Shaping an antibody Fv against a CGNR zinc finger protein

The starting design is an antibody Fv modelled against a mostly helical patch of a CGNR zinc finger domain-containing protein from Pseudomonadota. Its contacts come from VH, with CDR-H3 supplying most and CDR-H1 and CDR-H2 the rest.

Target: MSLDDASAFAIDLANTWDPMGKPVDVLAQADSAAHFFKAYVKNEAEFVLLGEAMIPHRDLLRAAFLAVASDAPDKVEIWQSLEHALQASWTIGIDHRGNPAVEFASEVPLQQRLTAWSALGFFALLSGAPERTRVCQAAPCEEVFHDITKSGRQRFCSKRCGTRYNVARHRDRQKNSEID

Starting design: VH: QVQLVQSGAEVKKPGSSVKVSCKASGGSLKFLAIGWVRQAPGQGLEWVGSVFPVLSKTNYARKFQGRVTITADKSSNIAYMELTSLRFEDTAVYYCARTRWLYDYIPFTVIFKDMDVWGQGTTVTVSS VL: QSALTQPPSASGSPGQSVTISCTGTYNNIGKYNYVSWYQQHAGKVPKLMIFEVNKRPSGVPDRFSGSKSGNTASLTVSGLQAEDEADYYCSSYDSKTNSLVFGGGTKLTVL

Modelled complex:
Amino acid sequence: MSLDDASAFAIDLANTWDPMGKPVDVLAQADSAAHFFKAYVKNEAEFVLLGEAMIPHRDLLRAAFLAVASDAPDKVEIWQSLEHALQASWTIGIDHRGNPAVEFASEVPLQQRLTAWSALGFFALLSGAPERTRVCQAAPCEEVFHDITKSGRQRFCSKRCGTRYNVARHRDRQKNSEID
Amino acid sequence: QVQLVQSGAEVKKPGSSVKVSCKASGGSLKFLAIGWVRQAPGQGLEWVGSVFPVLSKTNYARKFQGRVTITADKSSNIAYMELTSLRFEDTAVYYCARTRWLYDYIPFTVIFKDMDVWGQGTTVTVSS
Amino acid sequence: QSALTQPPSASGSPGQSVTISCTGTYNNIGKYNYVSWYQQHAGKVPKLMIFEVNKRPSGVPDRFSGSKSGNTASLTVSGLQAEDEADYYCSSYDSKTNSLVFGGGTKLTVL
Repeated sequence: MSLDDASAFAIDLANTWDPMGKPVDVLAQADSAAHFFKAYVKNEAEFVLLGEAMIPHRDLLRAAFLAVASDAPDKVEIWQSLEHALQASWTIGIDHRGNPAVEFASEVPLQQRLTAWSALGFFALLSGAPERTRVCQAAPCEEVFHDITKSGRQRFCSKRCGTRYNVARHRDRQKNSEID
Repeated sequence: QVQLVQSGAEVKKPGSSVKVSCKASGGSLKFLAIGWVRQAPGQGLEWVGSVFPVLSKTNYARKFQGRVTITADKSSNIAYMELTSLRFEDTAVYYCARTRWLYDYIPFTVIFKDMDVWGQGTTVTVSS
Repeated sequence: QSALTQPPSASGSPGQSVTISCTGTYNNIGKYNYVSWYQQHAGKVPKLMIFEVNKRPSGVPDRFSGSKSGNTASLTVSGLQAEDEADYYCSSYDSKTNSLVFGGGTKLTVL
């Protein structure tokens, strides 16, 4: 599993739950869960019930991103739990392109490999630039993202969410002007 | 610094229900777990159940399964315990407490560690 | 019956040490290092005194200590003082029932 992709996987996994999503919970439906995992892993035989099995870890990982984004003080249980995800047998190696990869012992199930890989991705973001971990400000969207812009001032997960926010804000200003 | 404030005392008849509230301050139920412990007059502490909003999970003591519902409202920062089909032996002080926890990946389960912040207690009296 | 067994009472004179035992099974105290101890004065709410077998919360005096061996945890109160007179409860996670379990309590009397 690519070490360079670990943080992107962690973010994408956390965002498999989204109140604006169709479905709202990608992991709760077998077909949408399988589609999600195919982007990262090519072993379809292990996808049976994988989505549902990953929900507790996804919820924990999502809470970790939200705790960083809000600078929450009470996050010890979340941190300690994610540290336990790393107790699977793994090493850092070099893949065939010369890139760093996370390697697991052959007996480690896919579920444990994905939990460790996403936990490594999360801790990599935390050690780098945690202040760039944010939640989309365009309610009702709750997507988490890592701001890679030069300015470091990204407020929305996408241009679509930014447009929706600005349209809603304009409507609210019109209502207030009609009252005044 | 997390604080927990519970709803006031209740007097109930057998067969009715009670819903006790537990409001958290100084911390968010988005990240906290709340457990419920009761103590009958002159008796020891007894775990009723816990809610883990982070994991969307609730665990009940077997003794109370079917009669208890524990919920959390993240937006108001209030946890609730509802006990139905009340009996005389349900007369007790009911405490909420912040439950510290760990999600273990071998096996995949929630471990309950301890209760470090306690509410003031809510006396529930079941009488005719 | 309580899932964890404690003596119903214990006593000591001021300045002495008292140890309260808490015996469970492999599925709780034996398997995990998540034993906690609670102090409860009459009419008061319980207070966490020891967590994770031997750790003290901030503000708990160092004369309170904890340990475990096999399926038995112990709370030791050294330099016994009058304010230590209270009920003491042990607690642990139980993997068989996926629950938090308590001992029956020990009434500590300071003579």

Every structure here is computed, and every verdict on binding is a prediction drawn from a modelled interface, with nothing measured. Numbering runs sequentially along each chain, not by an antibody scheme. Each trial mutates the reference, the best design so far, and is discarded unless it becomes the new reference.

What do VH R98N and L102V do? VH R98 forms a salt bridge with target D74, while VH L102 rests against target Q80, S81 and H84.

Result: The pair underperforms badly in silico, with no reliable pose. Losing the charge, shortening the leucine, or both could be responsible.

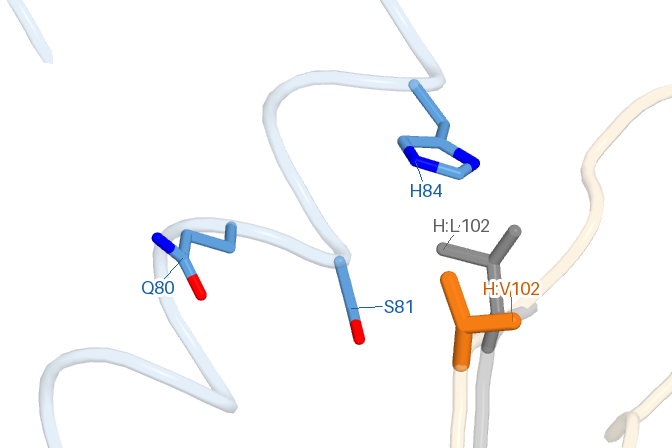
VH L102V beside target Q80, S81 and H84, with the old side chain gray, the new one orange and target residues blue. These views use one predicted model apiece and draw its polar contacts as dashes; the text follows the consensus of the predictions, so the two can differ.

How about VH L102F with Y105N? Next to that same leucine's contacts, VH Y105 hydrogen-bonds to target H57 and touches target L60, H84, A85 and T115.

Result: In silico, this falls far below the reference, and its placement is uncertain. Asparagine probably cannot cover the tyrosine's surface, though the bulkier phenylalanine may also interfere.

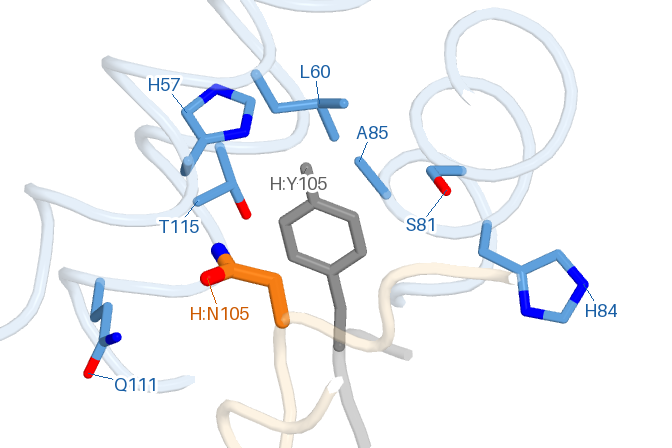
VH Y105N, overlaid on the reference pose, near target H57, L60, H84, A85 and T115.

What follows from VH R100E, W101G and Y103V? VH R100 touches target E77, and VH W101 meets target L60, E77 and I78. VH Y103 contacts target P56 and L60, with a backbone hydrogen bond to target S81.

Result: The variant underperforms heavily in silico and finds no convincing pose. Two rings vanish and an acid is introduced near target E77, all plausible costs.

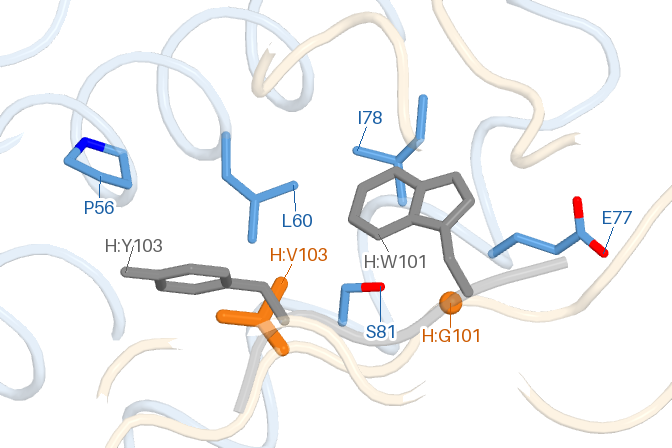
VH Y103V and W101G with target P56, L60, E77, I78 and S81.

What about VH R100K, L102I and K113L? The first two positions meet target E77 and the target Q80, S81 and H84 patch, respectively, while VH K113 hydrogen-bonds to target Q80.

Result: This set underperforms by a wide margin in silico, with no dependable placement. Two swaps are conservative, but leucine cannot supply lysine's side-chain hydrogen bond.

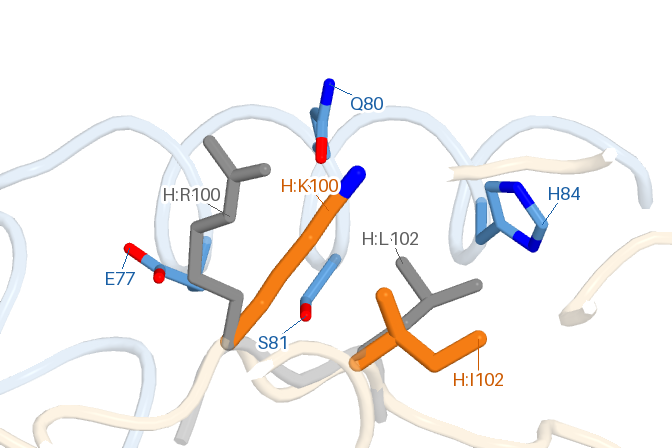
VH L102I and R100K, overlaid on the reference pose, with target E77, Q80, S81 and H84.

What happens with VH I106N and P107S? VH I106 only grazes target Q112, and VH P107 has no consistent contact.

Result: The pair outperforms in silico and becomes the reference. VH N106 just brushes target H84 and VH S107 makes no lasting contact, so the benefit looks indirect. VH D104 gains a hydrogen bond to target H84, VH Y105 reaches target S81 and VH L55 reaches target P56, though VH Y103 leaves target L60. A more polar, flexible turn may let its neighbors settle.

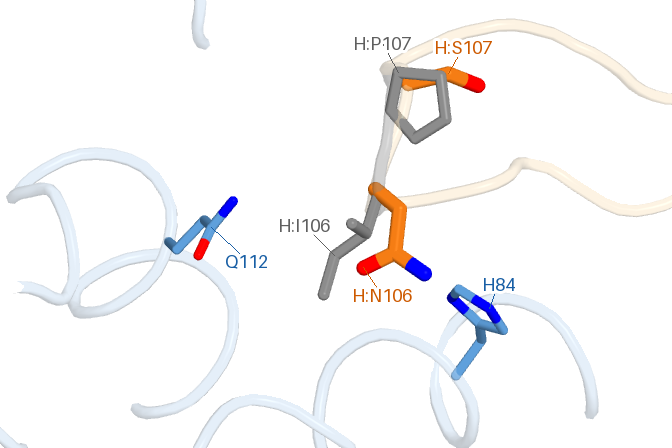
VH I106N and P107S near target H84 and Q112.

How do VH L55N and W101M fare? VH L55 lies against target P56, and VH W101 spans target L60, E77 and I78.

Result: They underperform sharply in silico, and the pose shifts. VH N55 touches target W17 and hydrogen-bonds to target D59, while VH M101 merely skims target L60 and S81. The original hydrophobic pair may help hold the orientation.

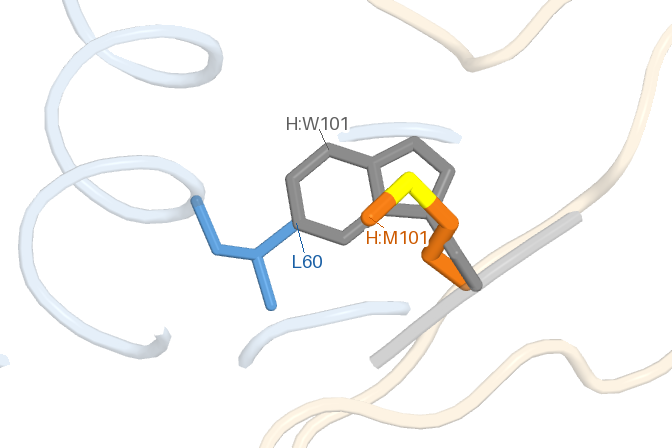
VH W101M near target L60, with the reference binder overlaid on the variant's pose.

Where do VH V54T, Y105N and F108L lead? VH V54 touches target L60 and A63, VH Y105 reaches from target H57 to T115, and VH F108 meets target Q111 and Q112.

Result: The design underperforms severely in silico, without a trustworthy pose. Each swap gives up nonpolar surface, which may matter, but their effects cannot be separated.

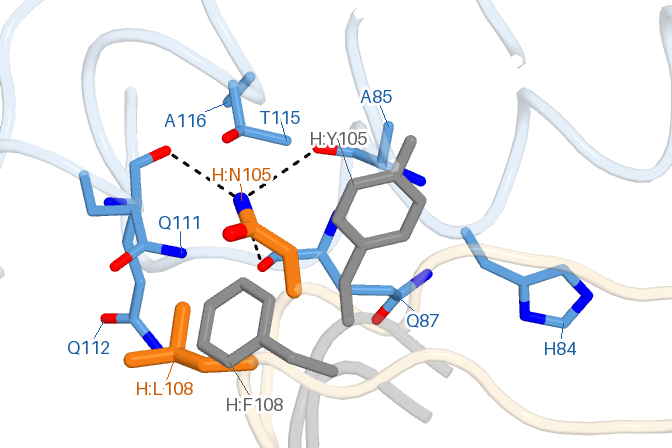
VH Y105N and F108L among target H84, A85, Q111, Q112 and T115.

What changes with VH L102M and N106L? VH L102 contacts target Q80, S81 and H84, and VH N106 grazes that histidine.

Result: In silico, the pair underperforms. VH M102 keeps target S81 and H84 but loses Q80, and VH L106 remains peripheral. Leucine's branched shape may fit position 102 better.

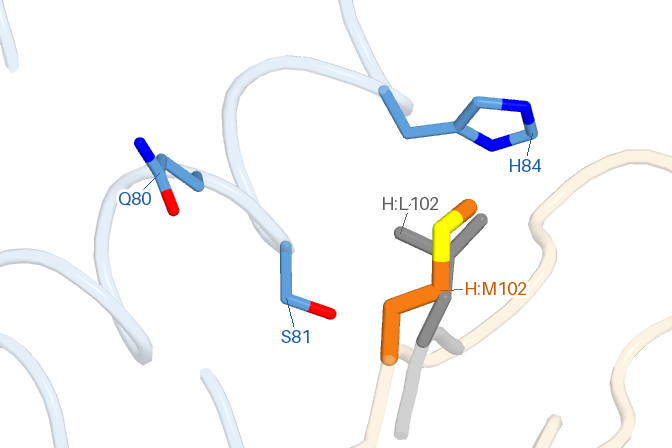
VH L102M with target Q80, S81 and H84.

What about VH F31L with N106S? VH F31 sits against target L66, A67, A72 and I78, whereas VH N106 hardly reaches target H84.

Result: The variant underperforms the reference in silico. VH L31 gains target A63 but loses L66 and A72, while VH S106 stays marginal. A ring may span this nonpolar patch better.

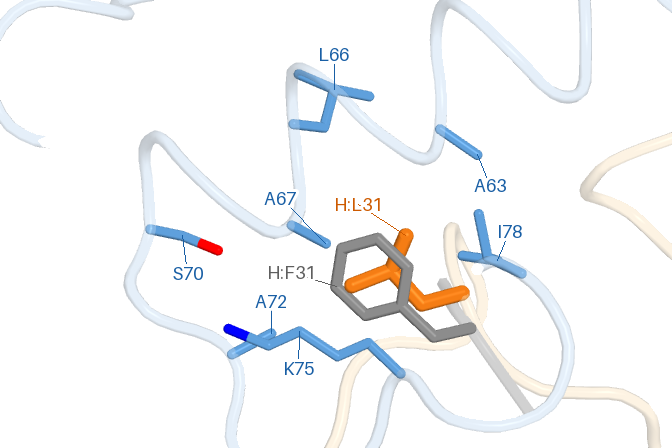
VH F31L with target A63, L66, A67, A72 and I78.

How does the interface respond to VH W101N, Y105M and N106Q? The tryptophan covers target L60, E77 and I78, the tyrosine hydrogen-bonds to target H57 and H84, and the asparagine is peripheral.

Result: It underperforms greatly in silico. VH N101 hydrogen-bonds to target S81, VH M105 touches only target Q111 and T115, and VH Q106 brushes target Q112. New polar bonds apparently cannot replace two broad rings.

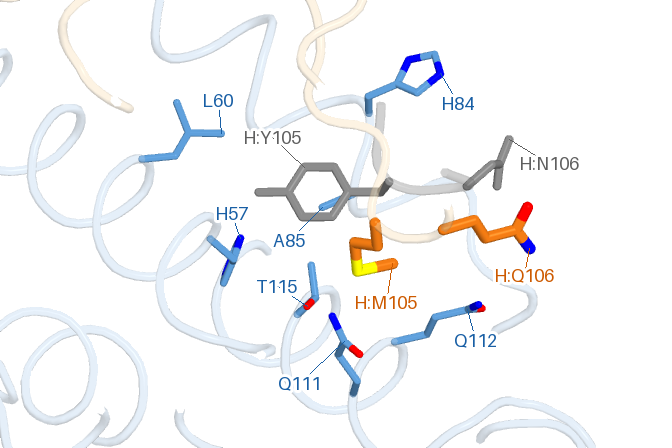
VH Y105M and N106Q with target H57, L60, H84, A85, Q111, Q112 and T115.

What comes of VH L102I, N106I and K113L? VH L102 and K113 both engage target Q80, and VH N106 skims target H84.

Result: The trio underperforms drastically in silico, leaving the pose unresolved. VH L102I and K113L again appear together, so either could be at fault, as could the restored VH I106.

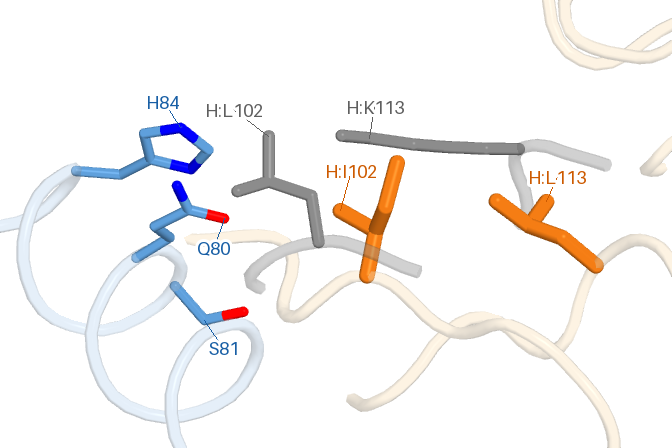
VH L102I and K113L near target Q80, S81 and H84.

What if one hydroxyl is added and another removed, through VH F31Y and Y105F? VH F31 occupies the nonpolar patch around target A67, and VH Y105 hydrogen-bonds to target H57.

Result: The exchange underperforms markedly in silico, and no credible pose emerges. It may both bury a polar group and remove a useful bond.

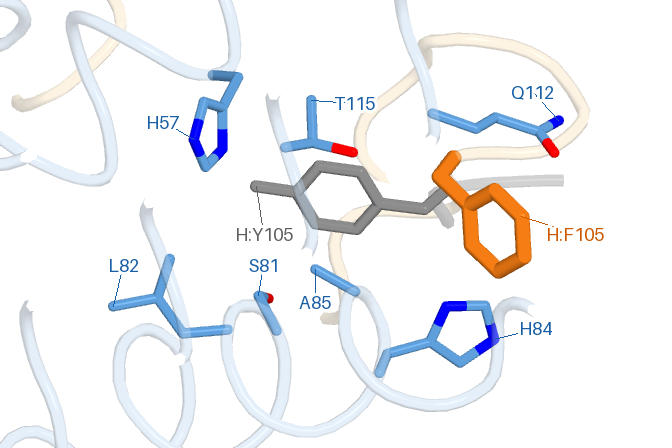
VH Y105F, overlaid on the reference pose, near target H57, S81, H84, A85 and T115.

How about VH F31L, Y103F and N106D? VH F31 meets target L66, A67, A72 and I78. VH Y103 touches target P56 and bonds through its backbone to target S81, while VH N106 grazes target H84.

Result: In silico, this underperforms by a long way. VH F103 keeps its contacts and adds target L60, but VH L31 loses target A72 and VH D106 has no lasting partner. VH V54, L55 and W101 also shed contacts, suggesting a wider disturbance.

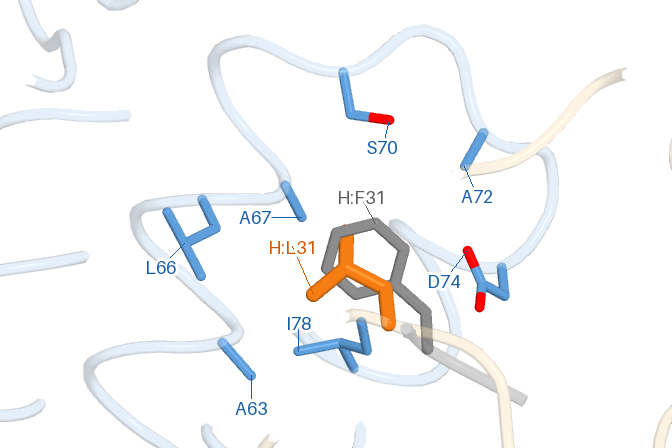
VH F31L with target A63, L66, A67, A72 and I78.

What do VH K30F, VH F112I and VL K96D bring? None of the original residues touches the target consistently.

Result: Together they outperform in silico and become the reference. VH F30 now lies against target A63 and L66, while the other two stay out of contact. VH V54 adds target I78, VH Y103 regains target L60, and VH Y105 trades that leucine for a backbone bond to target Q112. The new ring on nonpolar surface is a likely contributor, though it is not tested alone.

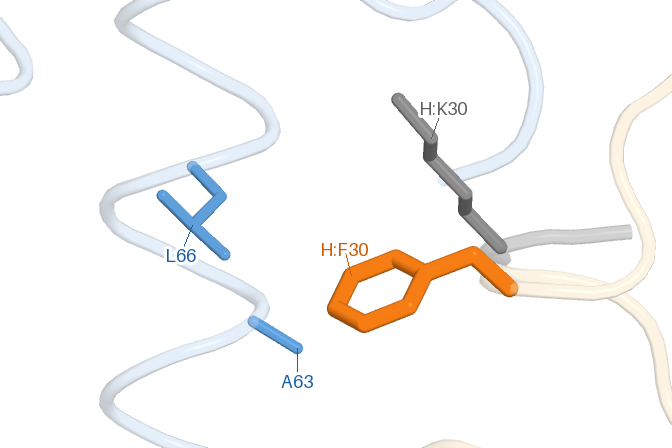
VH K30F beside target A63 and L66.

What happens with VH S28K, N106I and S107P, the latter two restoring starting residues? Only VH N106 approaches the target, grazing its H84 and Q112.

Result: This combination underperforms in silico. VH I106 brushes target Q112 and the other two make no regular contact. VH Y105 loses target S81 and its backbone bond to target H84, consistent with the turn positioning that tyrosine.

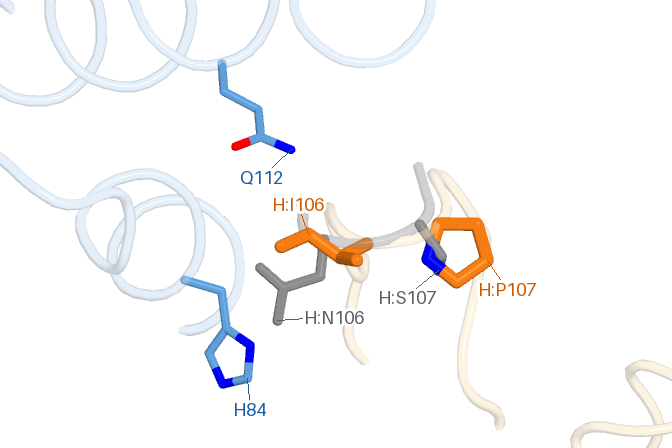
VH N106I and S107P near target H84 and Q112.

How do VH F30L and Y105F compare? VH F30 covers target A63 and L66, and VH Y105 hydrogen-bonds to target H57, H84 and Q112.

Result: They underperform steeply in silico. VH L30 loses contact, and VH F105 touches target H57, L60, A85 and T115 without any of those hydrogen bonds. Both reach and polar anchoring probably suffer.

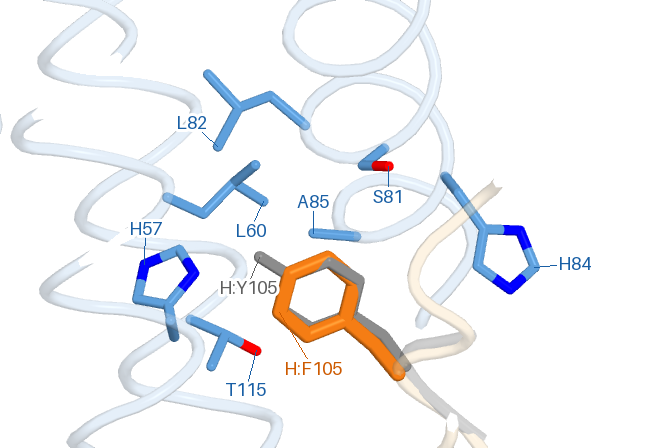
VH Y105F with target H57, L60, S81, H84, A85 and T115.

What about VH R100H and W101Y? VH R100 just brushes target E77, while VH W101 rests on target L60 and E77.

Result: The pair underperforms in silico. VH H100 gains a hydrogen bond to target E77, but VH Y101 keeps only that glutamate. Losing cover over target L60 may outweigh the new bond.

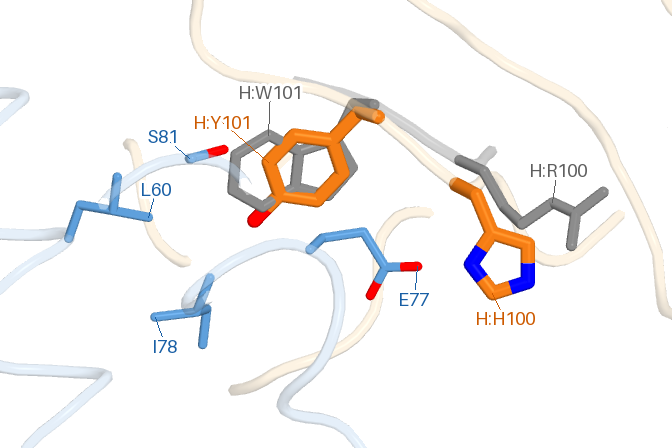
VH W101Y and R100H with target L60, E77, I78 and S81.

The best design carries VH K30F, I106N, P107S and F112I plus VL K96D. It far outperforms the start in silico, with a confidently predicted interface.

Final design: VH: QVQLVQSGAEVKKPGSSVKVSCKASGGSLFFLAIGWVRQAPGQGLEWVGSVFPVLSKTNYARKFQGRVTITADKSSNIAYMELTSLRFEDTAVYYCARTRWLYDYNSFTVIIKDMDVWGQGTTVTVSS VL: QSALTQPPSASGSPGQSVTISCTGTYNNIGKYNYVSWYQQHAGKVPKLMIFEVNKRPSGVPDRFSGSKSGNTASLTVSGLQAEDEADYYCSSYDSDTNSLVFGGGTKLTVL

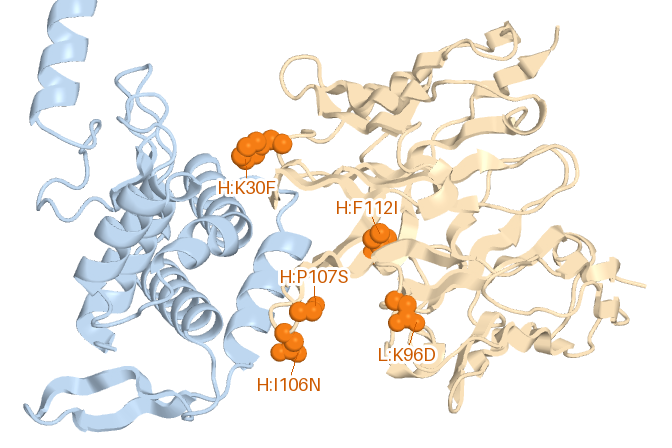
The final complex, target pale blue and binder pale orange, with side chains that differ from the start as orange spheres.

The predictions favor broad hydrophobic cover of this target: phenylalanines at VH 30 and 31 around target A63, L66, A67 and I78, VH V54 and L55 near target L60 and P56, and tryptophan at VH 101 over target L60. They also favor VH L102 against target Q80, S81 and H84, VH Y103 at target P56, and VH F108 at target Q111 and Q112.

Polar anchors complete the modelled interface: VH Y105 to target H57, VH D104 to target H84 and VH K113 to target Q80, with VH N106 and S107 in the turn. Since mutations always come in groups, individual preferences remain inferences. On that basis, the predictions argue against shrinking the contacting rings, removing the VH Y105 hydroxyl, reshaping VH L102, or trading nonpolar cover for an extra hydrogen bond.